# Fitting a minibinder to a Bosea DUF6894 protein

A valine juts from a helix of our target, a DUF6894 domain-containing protein from unclassified Bosea. Around it lie a hydrophobic patch, formed where helix meets strands, and a loop rich in acidic residues. Our 88-residue minibinder approaches this site with two helices, both touching the valine. All structures and binding outcomes here are computed rather than measured.

Target sequence: MARFYFDTDDGTAADADDEGVDFPDRESAKNAAHAILAVMIGEKLPISDNIGLRVVVRDEYGRPFYRAGLNLEGAEIPQA

Starting binder: MMFVSKDGKYLIYSLPVRYKDKNGKERDSEIVLKVPLNDLPELEEQAASILREWRAQVSDEDQSKIRRIVLRAFLIMYPYIRQYEANQ

A model of the two together, with the target as the first chain:
Amino acid sequence: MARFYFDTDDGTAADADDEGVDFPDRESAKNAAHAILAVMIGEKLPISDNIGLRVVVRDEYGRPFYRAGLNLEGAEIPQA
Amino acid sequence: MMFVSKDGKYLIYSLPVRYKDKNGKERDSEIVLKVPLNDLPELEEQAASILREWRAQVSDEDQSKIRRIVLRAFLIMYPYIRQYEANQ
């Protein structure tokens, strides 16, 4: 078990994690980061055609070791 | 507070919350996640649904507070749901 920190940015607000959550290892923390992206995109999808989501995972020493993100870039196609 | 339901089927996380609503009124409420122990997709969907629901009710100034509370609740529950899933 080690404490990991999950910094998130949903395009409207950035949040630096100062509390952390315990996970068995780095791999489980990386999987949780992917799940956080699923939560954030699940919240956003009905509202916007431009979404940028980011998560950075920091280890027990506060050092970032993994990042992941999702982008949605929608555009109208011009009519001829 | 996090616990397993009496029938042993659900992981429940509940947290009292005080927030300012869209009309500027202070409210006392509770955020509750109740998720089948082996159902990570349901945990993800409940967290997303809570964020959407509360976005409509919470003042602009408290939006980031609520987002932090829900995402932290999700992260706290996640390893327990994964542990039960792995043991199936």

The binder's first helix lies against that valine, target Val39, and nearby Gly42 and Glu43. Its second helix spans the patch and the acidic loop. Each mutant is made from, and compared with, the current lead, which is initially the starting binder.

## Leu51His/Leu75Phe

Would Leu51His/Leu75Phe leave the binder binding any differently from the current lead? Yes, it is predicted to bind more weakly.

On the first helix, histidine rests against target Glu43 as leucine did. On the second, phenylalanine keeps target Phe6, Val21 and Ile36 and also reaches Ala32. The extra reach brings no net benefit, and the contacts do not clearly explain the loss.

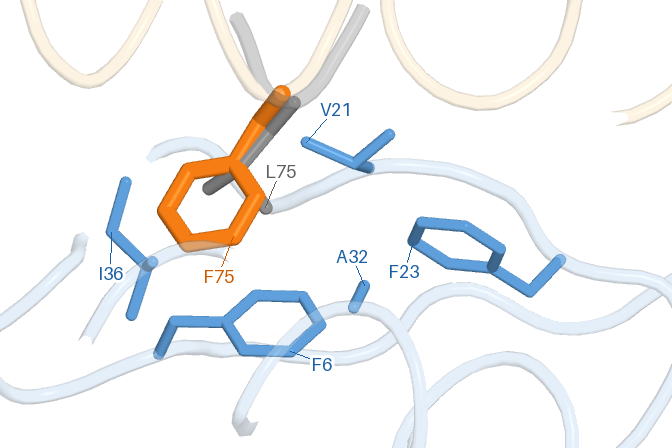
Leu75Phe, with the old side chain gray, the new one orange, and target Phe6, Val21, Ala32 and Ile36 blue. Each close-up shows one of several predicted models, with close polar atoms joined by dashes; the text follows the consensus of the predictions, so the two can differ.

## Ala47Tyr/Arg72Ile

Is Ala47Tyr/Arg72Ile likely to make the binder stickier? No, it is expected to be far less sticky.

The mutant cannot be placed reliably, so only the old contacts guide us. Binder Ala47 sat against target Val39, where tyrosine may not fit. Binder Arg72 formed a salt bridge with target Glu19 and a hydrogen bond to the Gly20 backbone, neither possible for an isoleucine side chain.

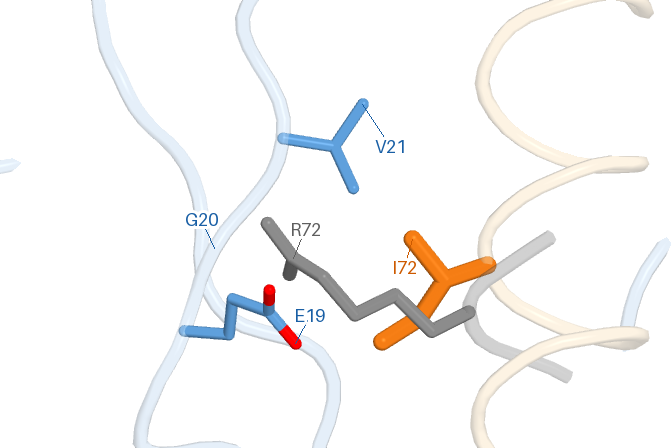
Arg72Ile beside target Glu19, Gly20 and Val21.

## Leu75Tyr/Ile76Leu

Does Leu75Tyr/Ile76Leu make a better or a worse binder? A far worse one, by prediction.

Tyrosine meets target Phe6, Val21 and Ile36 just as leucine did, but its bulk and hydroxyl may suit this oily patch poorly. Next door, binder position 76 gives up only a glancing touch on target Val21.

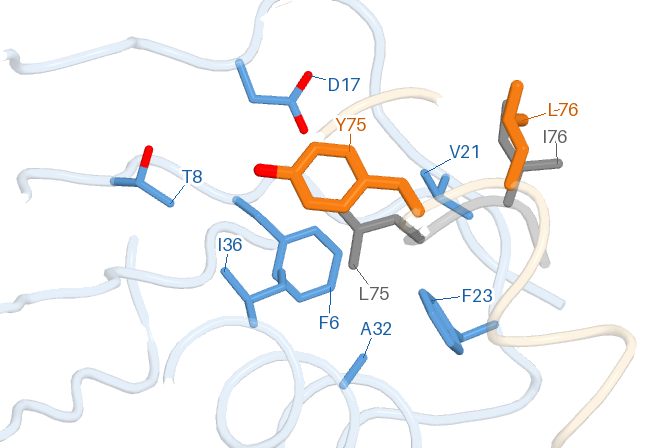
Leu75Tyr/Ile76Leu with target Phe6, Val21 and Ile36.

## Arg68Phe/Leu75Met

In the model, does Arg68Phe/Leu75Met tighten or loosen the complex? It loosens the modelled complex.

Binder position 68 trades a salt bridge with target Asp15 for packing against Asp17, an unpromising partner for a nonpolar ring. Methionine keeps target Phe6 and Ile36 but loses Val21. Binder Ser64 and Arg67 pick up target Asp15, apparently without making up the difference.

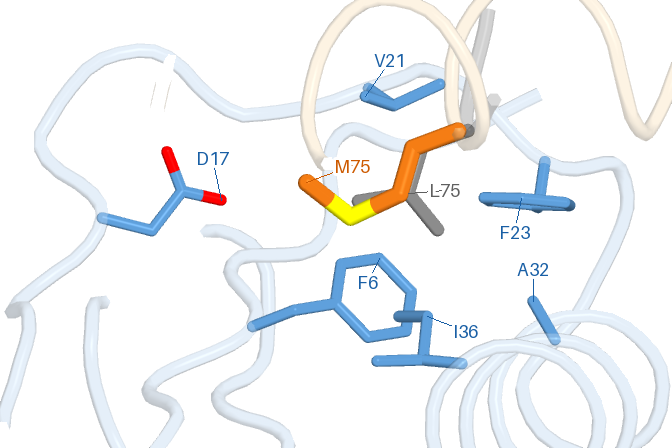
Leu75Met among target Phe6, Val21 and Ile36.

## Leu51Phe/Phe74Leu

Would Leu51Phe/Phe74Leu change how the binder holds the target? Yes, the computed hold is weaker.

The partners stay the same: target Glu43 for binder position 51, and target Ala35, Ile36 and Val39 for position 74. Contacts alone therefore give no explanation, though the smaller leucine may cover the target helix less fully.

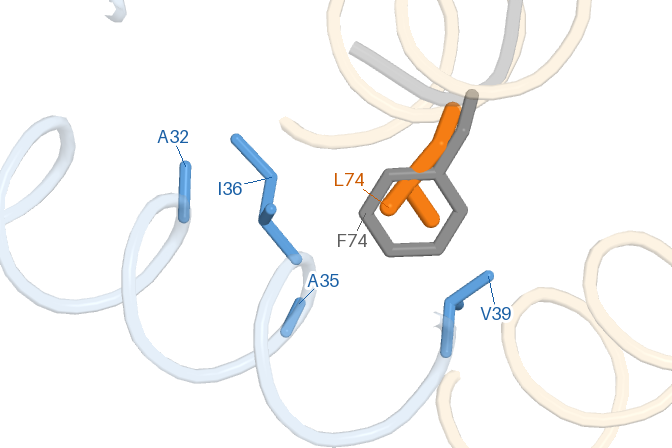
Phe74Leu against target Ala35, Ile36 and Val39.

## Leu71Arg/Ile76Ala

Is Leu71Arg/Ile76Ala likely to add stickiness? No, the mutant is predicted to be less sticky.

Midway along the second helix, arginine exchanges leucine's packing on target Ile36 and Val39 for a hydrogen bond to Thr8. Binder Arg67, perhaps displaced, leaves target Thr8 and Asp10 for Asp15, while position 76 no longer grazes target Val21. Putting a charge in place of hydrophobic packing is a plausible cost.

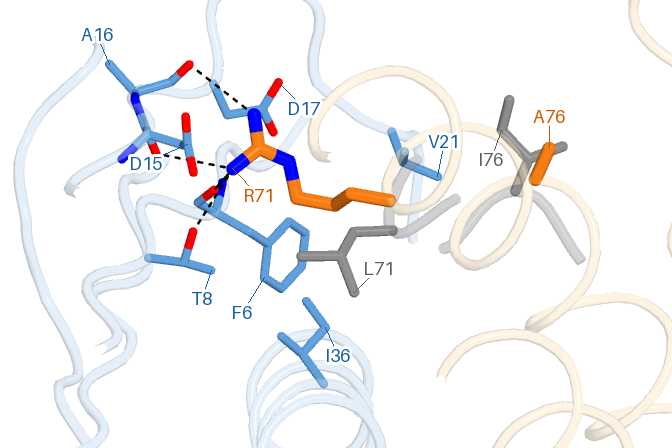
Leu71Arg/Ile76Ala near target Thr8, Val21 and Ile36.

## Glu44Arg/Leu51Phe

Would you judge Glu44Arg/Leu51Phe a better or a worse binder? The prediction is a worse one.

Both first-helix positions keep their partners, target Val39 and Glu43 respectively, and the arginine finds no salt bridge. Binder Ala48 loses target Val39, and binder Leu71 swaps target Ile36 for Thr8, suggesting disturbed packing.

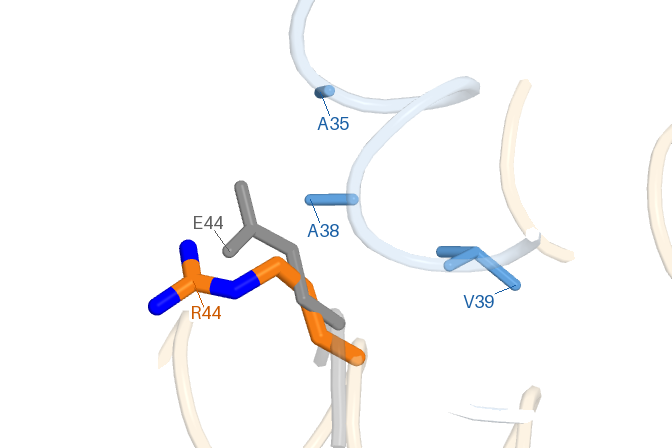
Glu44Arg beside target Ala35, Ala38 and Val39.

## Ala47His/Leu51Ile

Does Ala47His/Leu51Ile tighten or loosen the complex? In the model, it loosens it greatly.

Histidine keeps alanine's contact with target Val39 and adds a hydrogen bond to Glu43, which binder position 51 still touches. However, binder Ala48 loses target Val39 and Gly42, and binder Arg52 loses its bond to that glycine's backbone. A bulky residue at 47 may prop the helices apart.

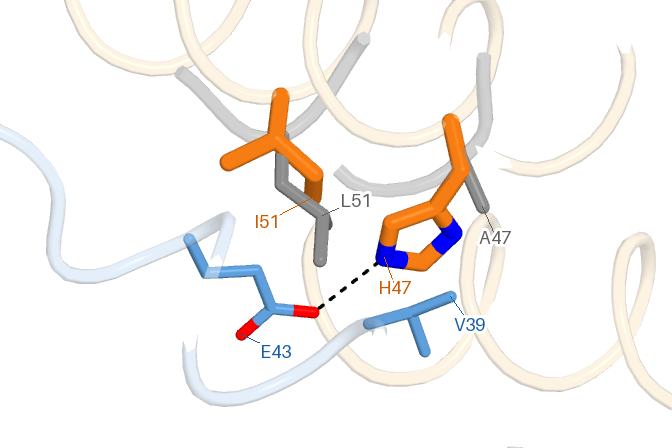
Ala47His/Leu51Ile facing target Val39 and Glu43.

## Leu15Gln/Arg67Lys

Would Leu15Gln/Arg67Lys bind any differently from the current lead? No, predicted binding is essentially the same.

Binder position 15 lies on a strand and has no lasting target contact. On the second helix, lysine loses arginine's hydrogen bond to target Thr8 and nears the like-charged Lys44, but preserves the salt bridge to Asp10, which may be enough. The starting binder remains the current lead.

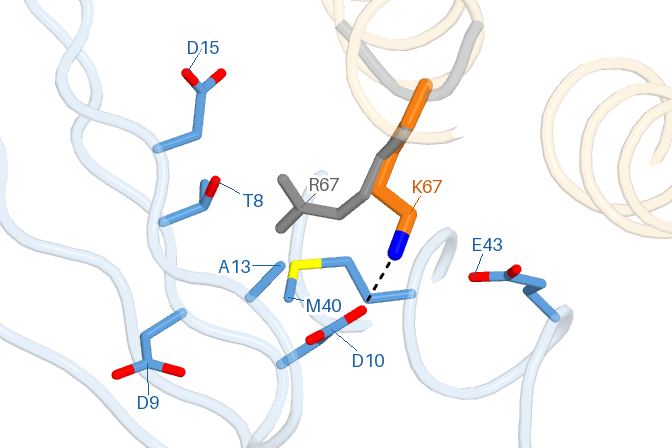
Arg67Lys near target Thr8 and Asp10.

## Arg55Leu/Phe74Tyr

Is Arg55Leu/Phe74Tyr likely to make the binder stickier? No, it is computed to be much less sticky.

Leucine forfeits the first helix's salt bridge to target Glu43. Tyrosine gains a hydrogen bond to the backbone of target Ala35 but loses Ile36, and binder Arg67 lets go of target Thr8. Either the missing charge or the more polar ring could be responsible.

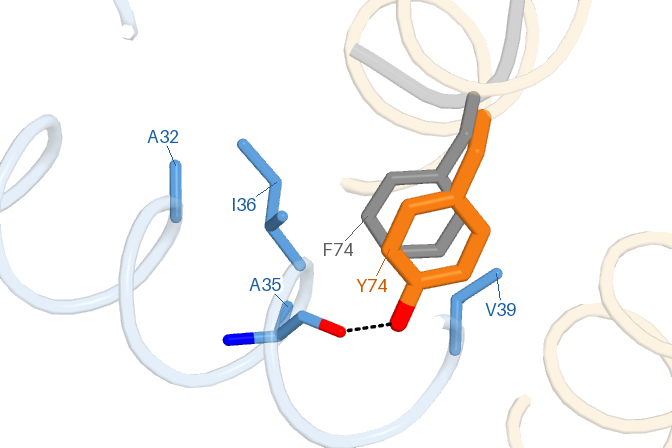
Phe74Tyr with target Ala35, Ile36 and Val39.

## Ser64Gln/Pro79Lys

Does Ser64Gln/Pro79Lys turn this into a better or a worse binder? A better binder is predicted, and it becomes the current lead.

The mutations sit at opposite ends of the second helix's binding face. Where serine had no stable partner, glutamine hydrogen-bonds to target Asp15 and the Ala14 backbone. Lysine keeps proline's contact with target Phe23 and adds Asp22, bonding to its backbone. Longer polar side chains plausibly suit these edges, though neither mutation can be credited alone.

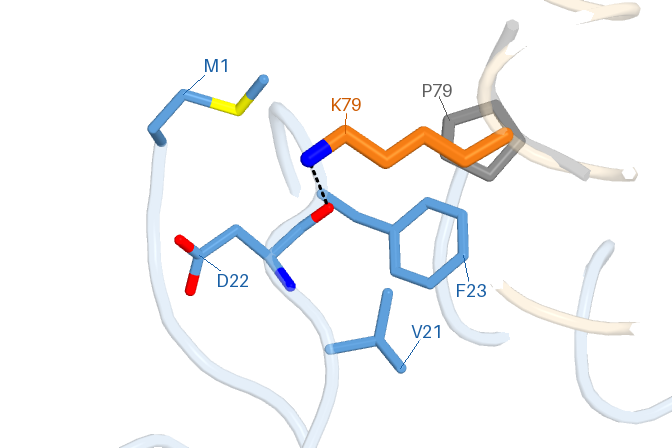
Pro79Lys beside target Asp22 and Phe23.

## Arg67Tyr/Arg72His

Does Arg67Tyr/Arg72His tighten or loosen the complex? The modelled complex is far looser.

No trustworthy arrangement emerges. In the current lead, binder Arg67 holds target Thr8 and Asp10, and binder Arg72 holds target Glu19 and Gly20. Largely neutral rings probably cannot replace these positive charges along the acidic loop.

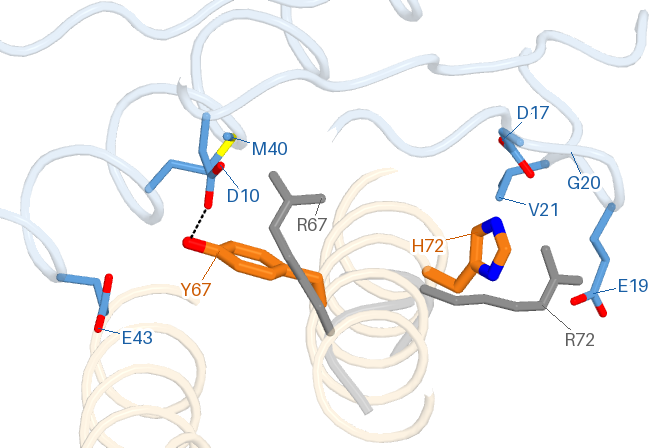
Arg67Tyr/Arg72His with target Asp10, Glu19 and Gly20.

## Ala48Phe/Lys79Gly

Would Ala48Phe/Lys79Gly alter binding? No, it is predicted to stay about level, so the current lead stands.

Phenylalanine adds target Glu43 to alanine's Val39 and Gly42 contacts, and binder Arg52 gains bonds to the backbone of target Glu43 and Leu45. Glycine abandons target Asp22 and only brushes Phe23. Gains on the first helix may offset losses on the second.

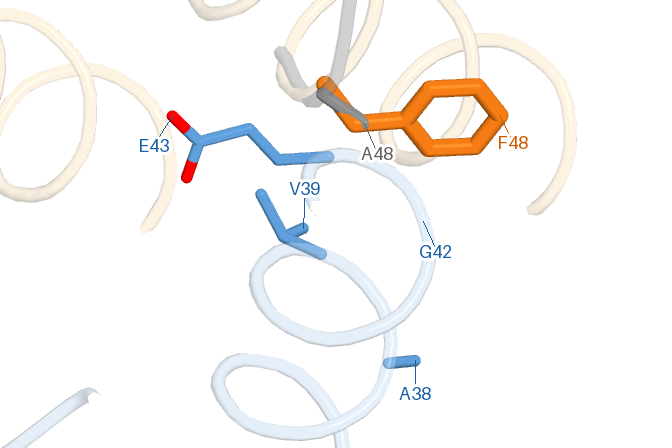
Ala48Phe against target Val39, Gly42 and Glu43.

## Gln57Leu/Arg67Lys

Is Gln57Leu/Arg67Lys likely to be stickier? No, expected stickiness is about unchanged, and the mutations are not kept.

Binder position 57, on the first helix, engages the target in neither form. Lysine again drops the bond to target Thr8 while keeping the Asp10 salt bridge, suggesting that charge matters more here than arginine's shape.

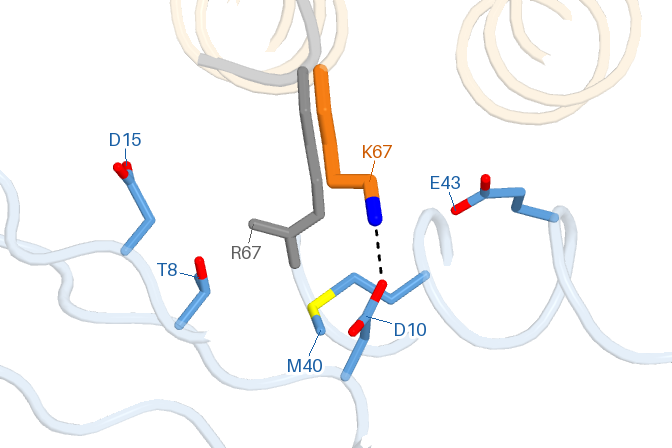
Arg67Lys with target Thr8, Asp10 and Asp15.

## Arg52His/Tyr78Thr

Would you call Arg52His/Tyr78Thr a better or a worse binder? It is predicted to be much worse.

Histidine touches target Ile47 but surrenders arginine's hold on the Gly42 backbone and Glu43. Threonine seems too short to reach target Phe23, Ala32 and Ala35, which tyrosine covered. Each binder helix thus loses a foothold.

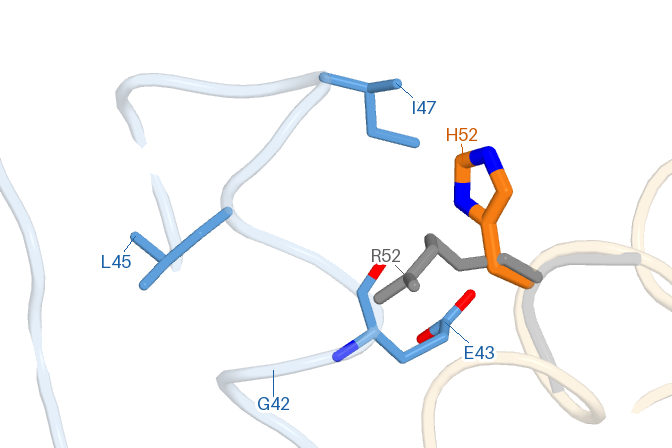
Arg52His near target Gly42, Glu43 and Ile47.

## Gln64Ala/Tyr78Arg

Does Gln64Ala/Tyr78Arg tighten or loosen the complex? It tightens the modelled complex and becomes the current lead.

Alanine gives up glutamine's hydrogen bonds and simply rests on target Asp15. Arginine leaves target Phe23 and Ala32, keeps Ala35 and hydrogen-bonds to Asn31. Binder Arg67 also gains bonds to the backbone of target Thr8 and Ala13, although some packing is lost elsewhere. The benefit may come from the new polar link, a closer fit at the loop, or both.

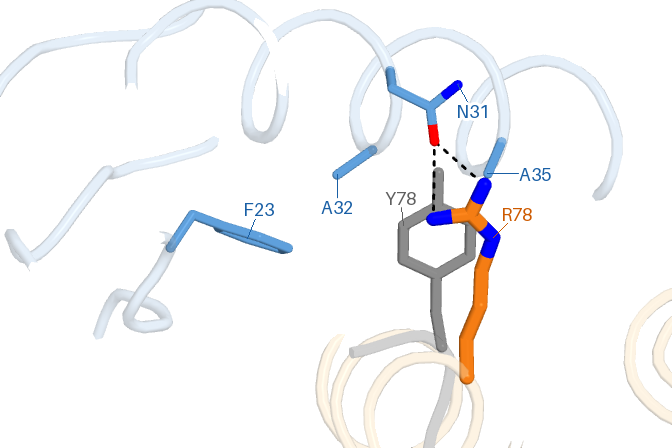
Tyr78Arg among target Phe23, Asn31, Ala32 and Ala35.

## Leu51Phe/Arg68Tyr

Would Leu51Phe/Arg68Tyr bind differently from the current lead? Yes, far more weakly, according to the prediction.

The mutant finds no dependable placement. Binder Leu51 lay against target Glu43, while binder Arg68 had come to bridge target Asp15, Asp18 and Glu19 and bond to the Ala16 backbone. Removing the positive charge from that acidic cluster is the likelier cost, though phenylalanine may contribute.

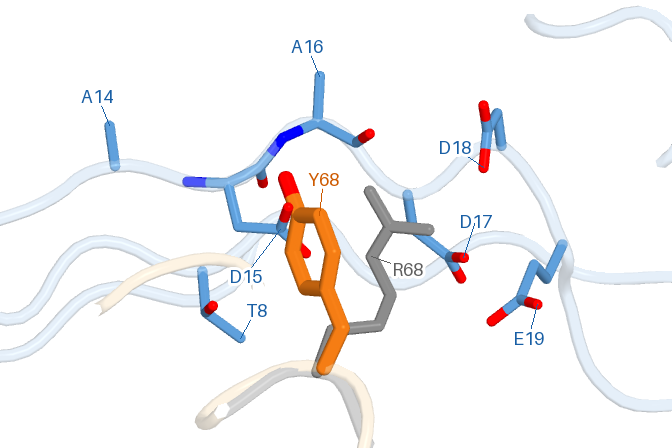
Arg68Tyr laid onto the earlier design's pose, with target Asp15, Asp18 and Glu19.

## Glu44Val/Arg78Tyr

Is Glu44Val/Arg78Tyr likely to make the binder stickier? No, it is predicted to be far less sticky.

Its position on the target is uncertain. The mutant removes the arginine that bonded to target Asn31, yet earlier leads tolerated tyrosine there, and binder Glu44 only skimmed target Ala38 and Val39. The contacts do not explain so large a drop.

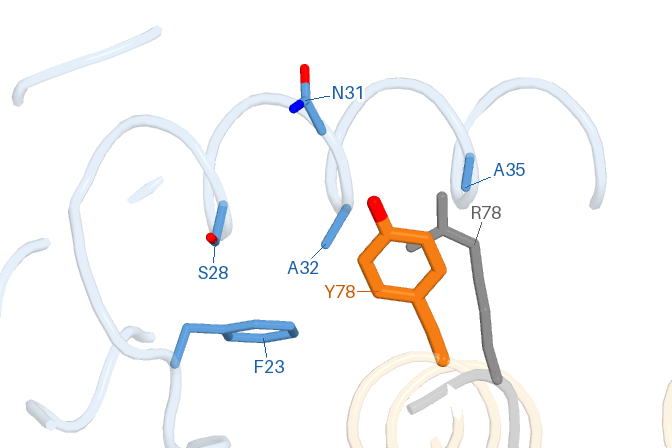
Arg78Tyr beside target Phe23, Asn31 and Ala35.

## Leu71Tyr/Arg72Trp

Does Leu71Tyr/Arg72Trp tighten or loosen the complex? The computed complex loosens sharply.

Tyrosine keeps leucine's contacts with target Ile36, Val39 and Met40 and extends to Thr8, possibly crowding out binder Arg67, which loses its grip there. Tryptophan still touches target Glu19 and bonds to the Gly20 backbone, but the salt bridge is gone.

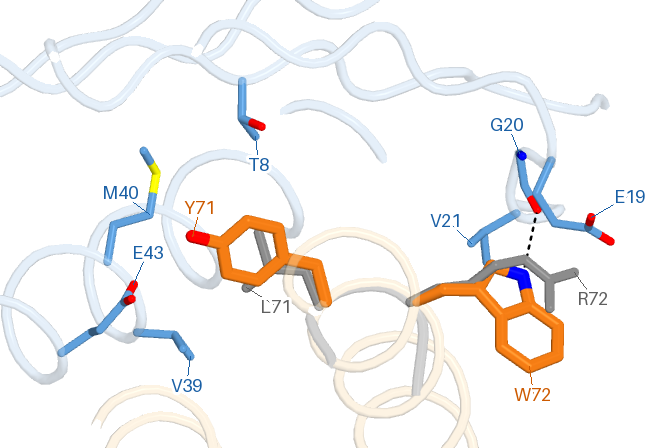
Leu71Tyr/Arg72Trp with target Thr8, Glu19, Gly20 and Val39.

## What this target wants from a binder

The best design carries Ser64Ala/Tyr78Arg/Pro79Lys. It is predicted to bind far better than the starting binder, with a confidently modelled interface.

Final binder: MMFVSKDGKYLIYSLPVRYKDKNGKERDSEIVLKVPLNDLPELEEQAASILREWRAQVSDEDQAKIRRIVLRAFLIMRKYIRQYEANQ

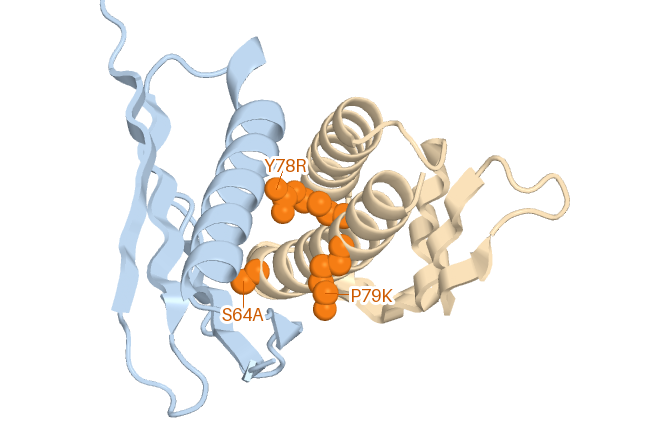
The whole final complex, with the target pale blue, the binder pale orange and side chains that differ from the start as orange spheres.

Because mutations came in pairs, lessons about single positions are inferences. The predictions favor positive charge along the acidic loop: binder Arg67 at target Asp10, binder Arg68 among target Asp15, Asp18 and Glu19, and binder Arg72 at target Glu19. Lysine appears adequate at 67.

At the centre, they favor binder Leu71, Phe74 and Leu75 over the hydrophobic surface around target Phe6, Ile36 and Val39. On the first helix, they favor a small Ala47, leucine at 51, and arginines at 52 and 55 near target Glu43, while position 48 seems to accept bulk. The predicted gains come at the rim, with binder Ala64 against target Asp15, and binder Arg78 and Lys79 offering hydrogen bonds to target Asn31 and the Asp22 backbone.

The predictions argue against neutral replacements for the loop-facing arginines, large residues at binder position 47, and reshaped or more polar side chains in the hydrophobic centre, even when these add a new contact.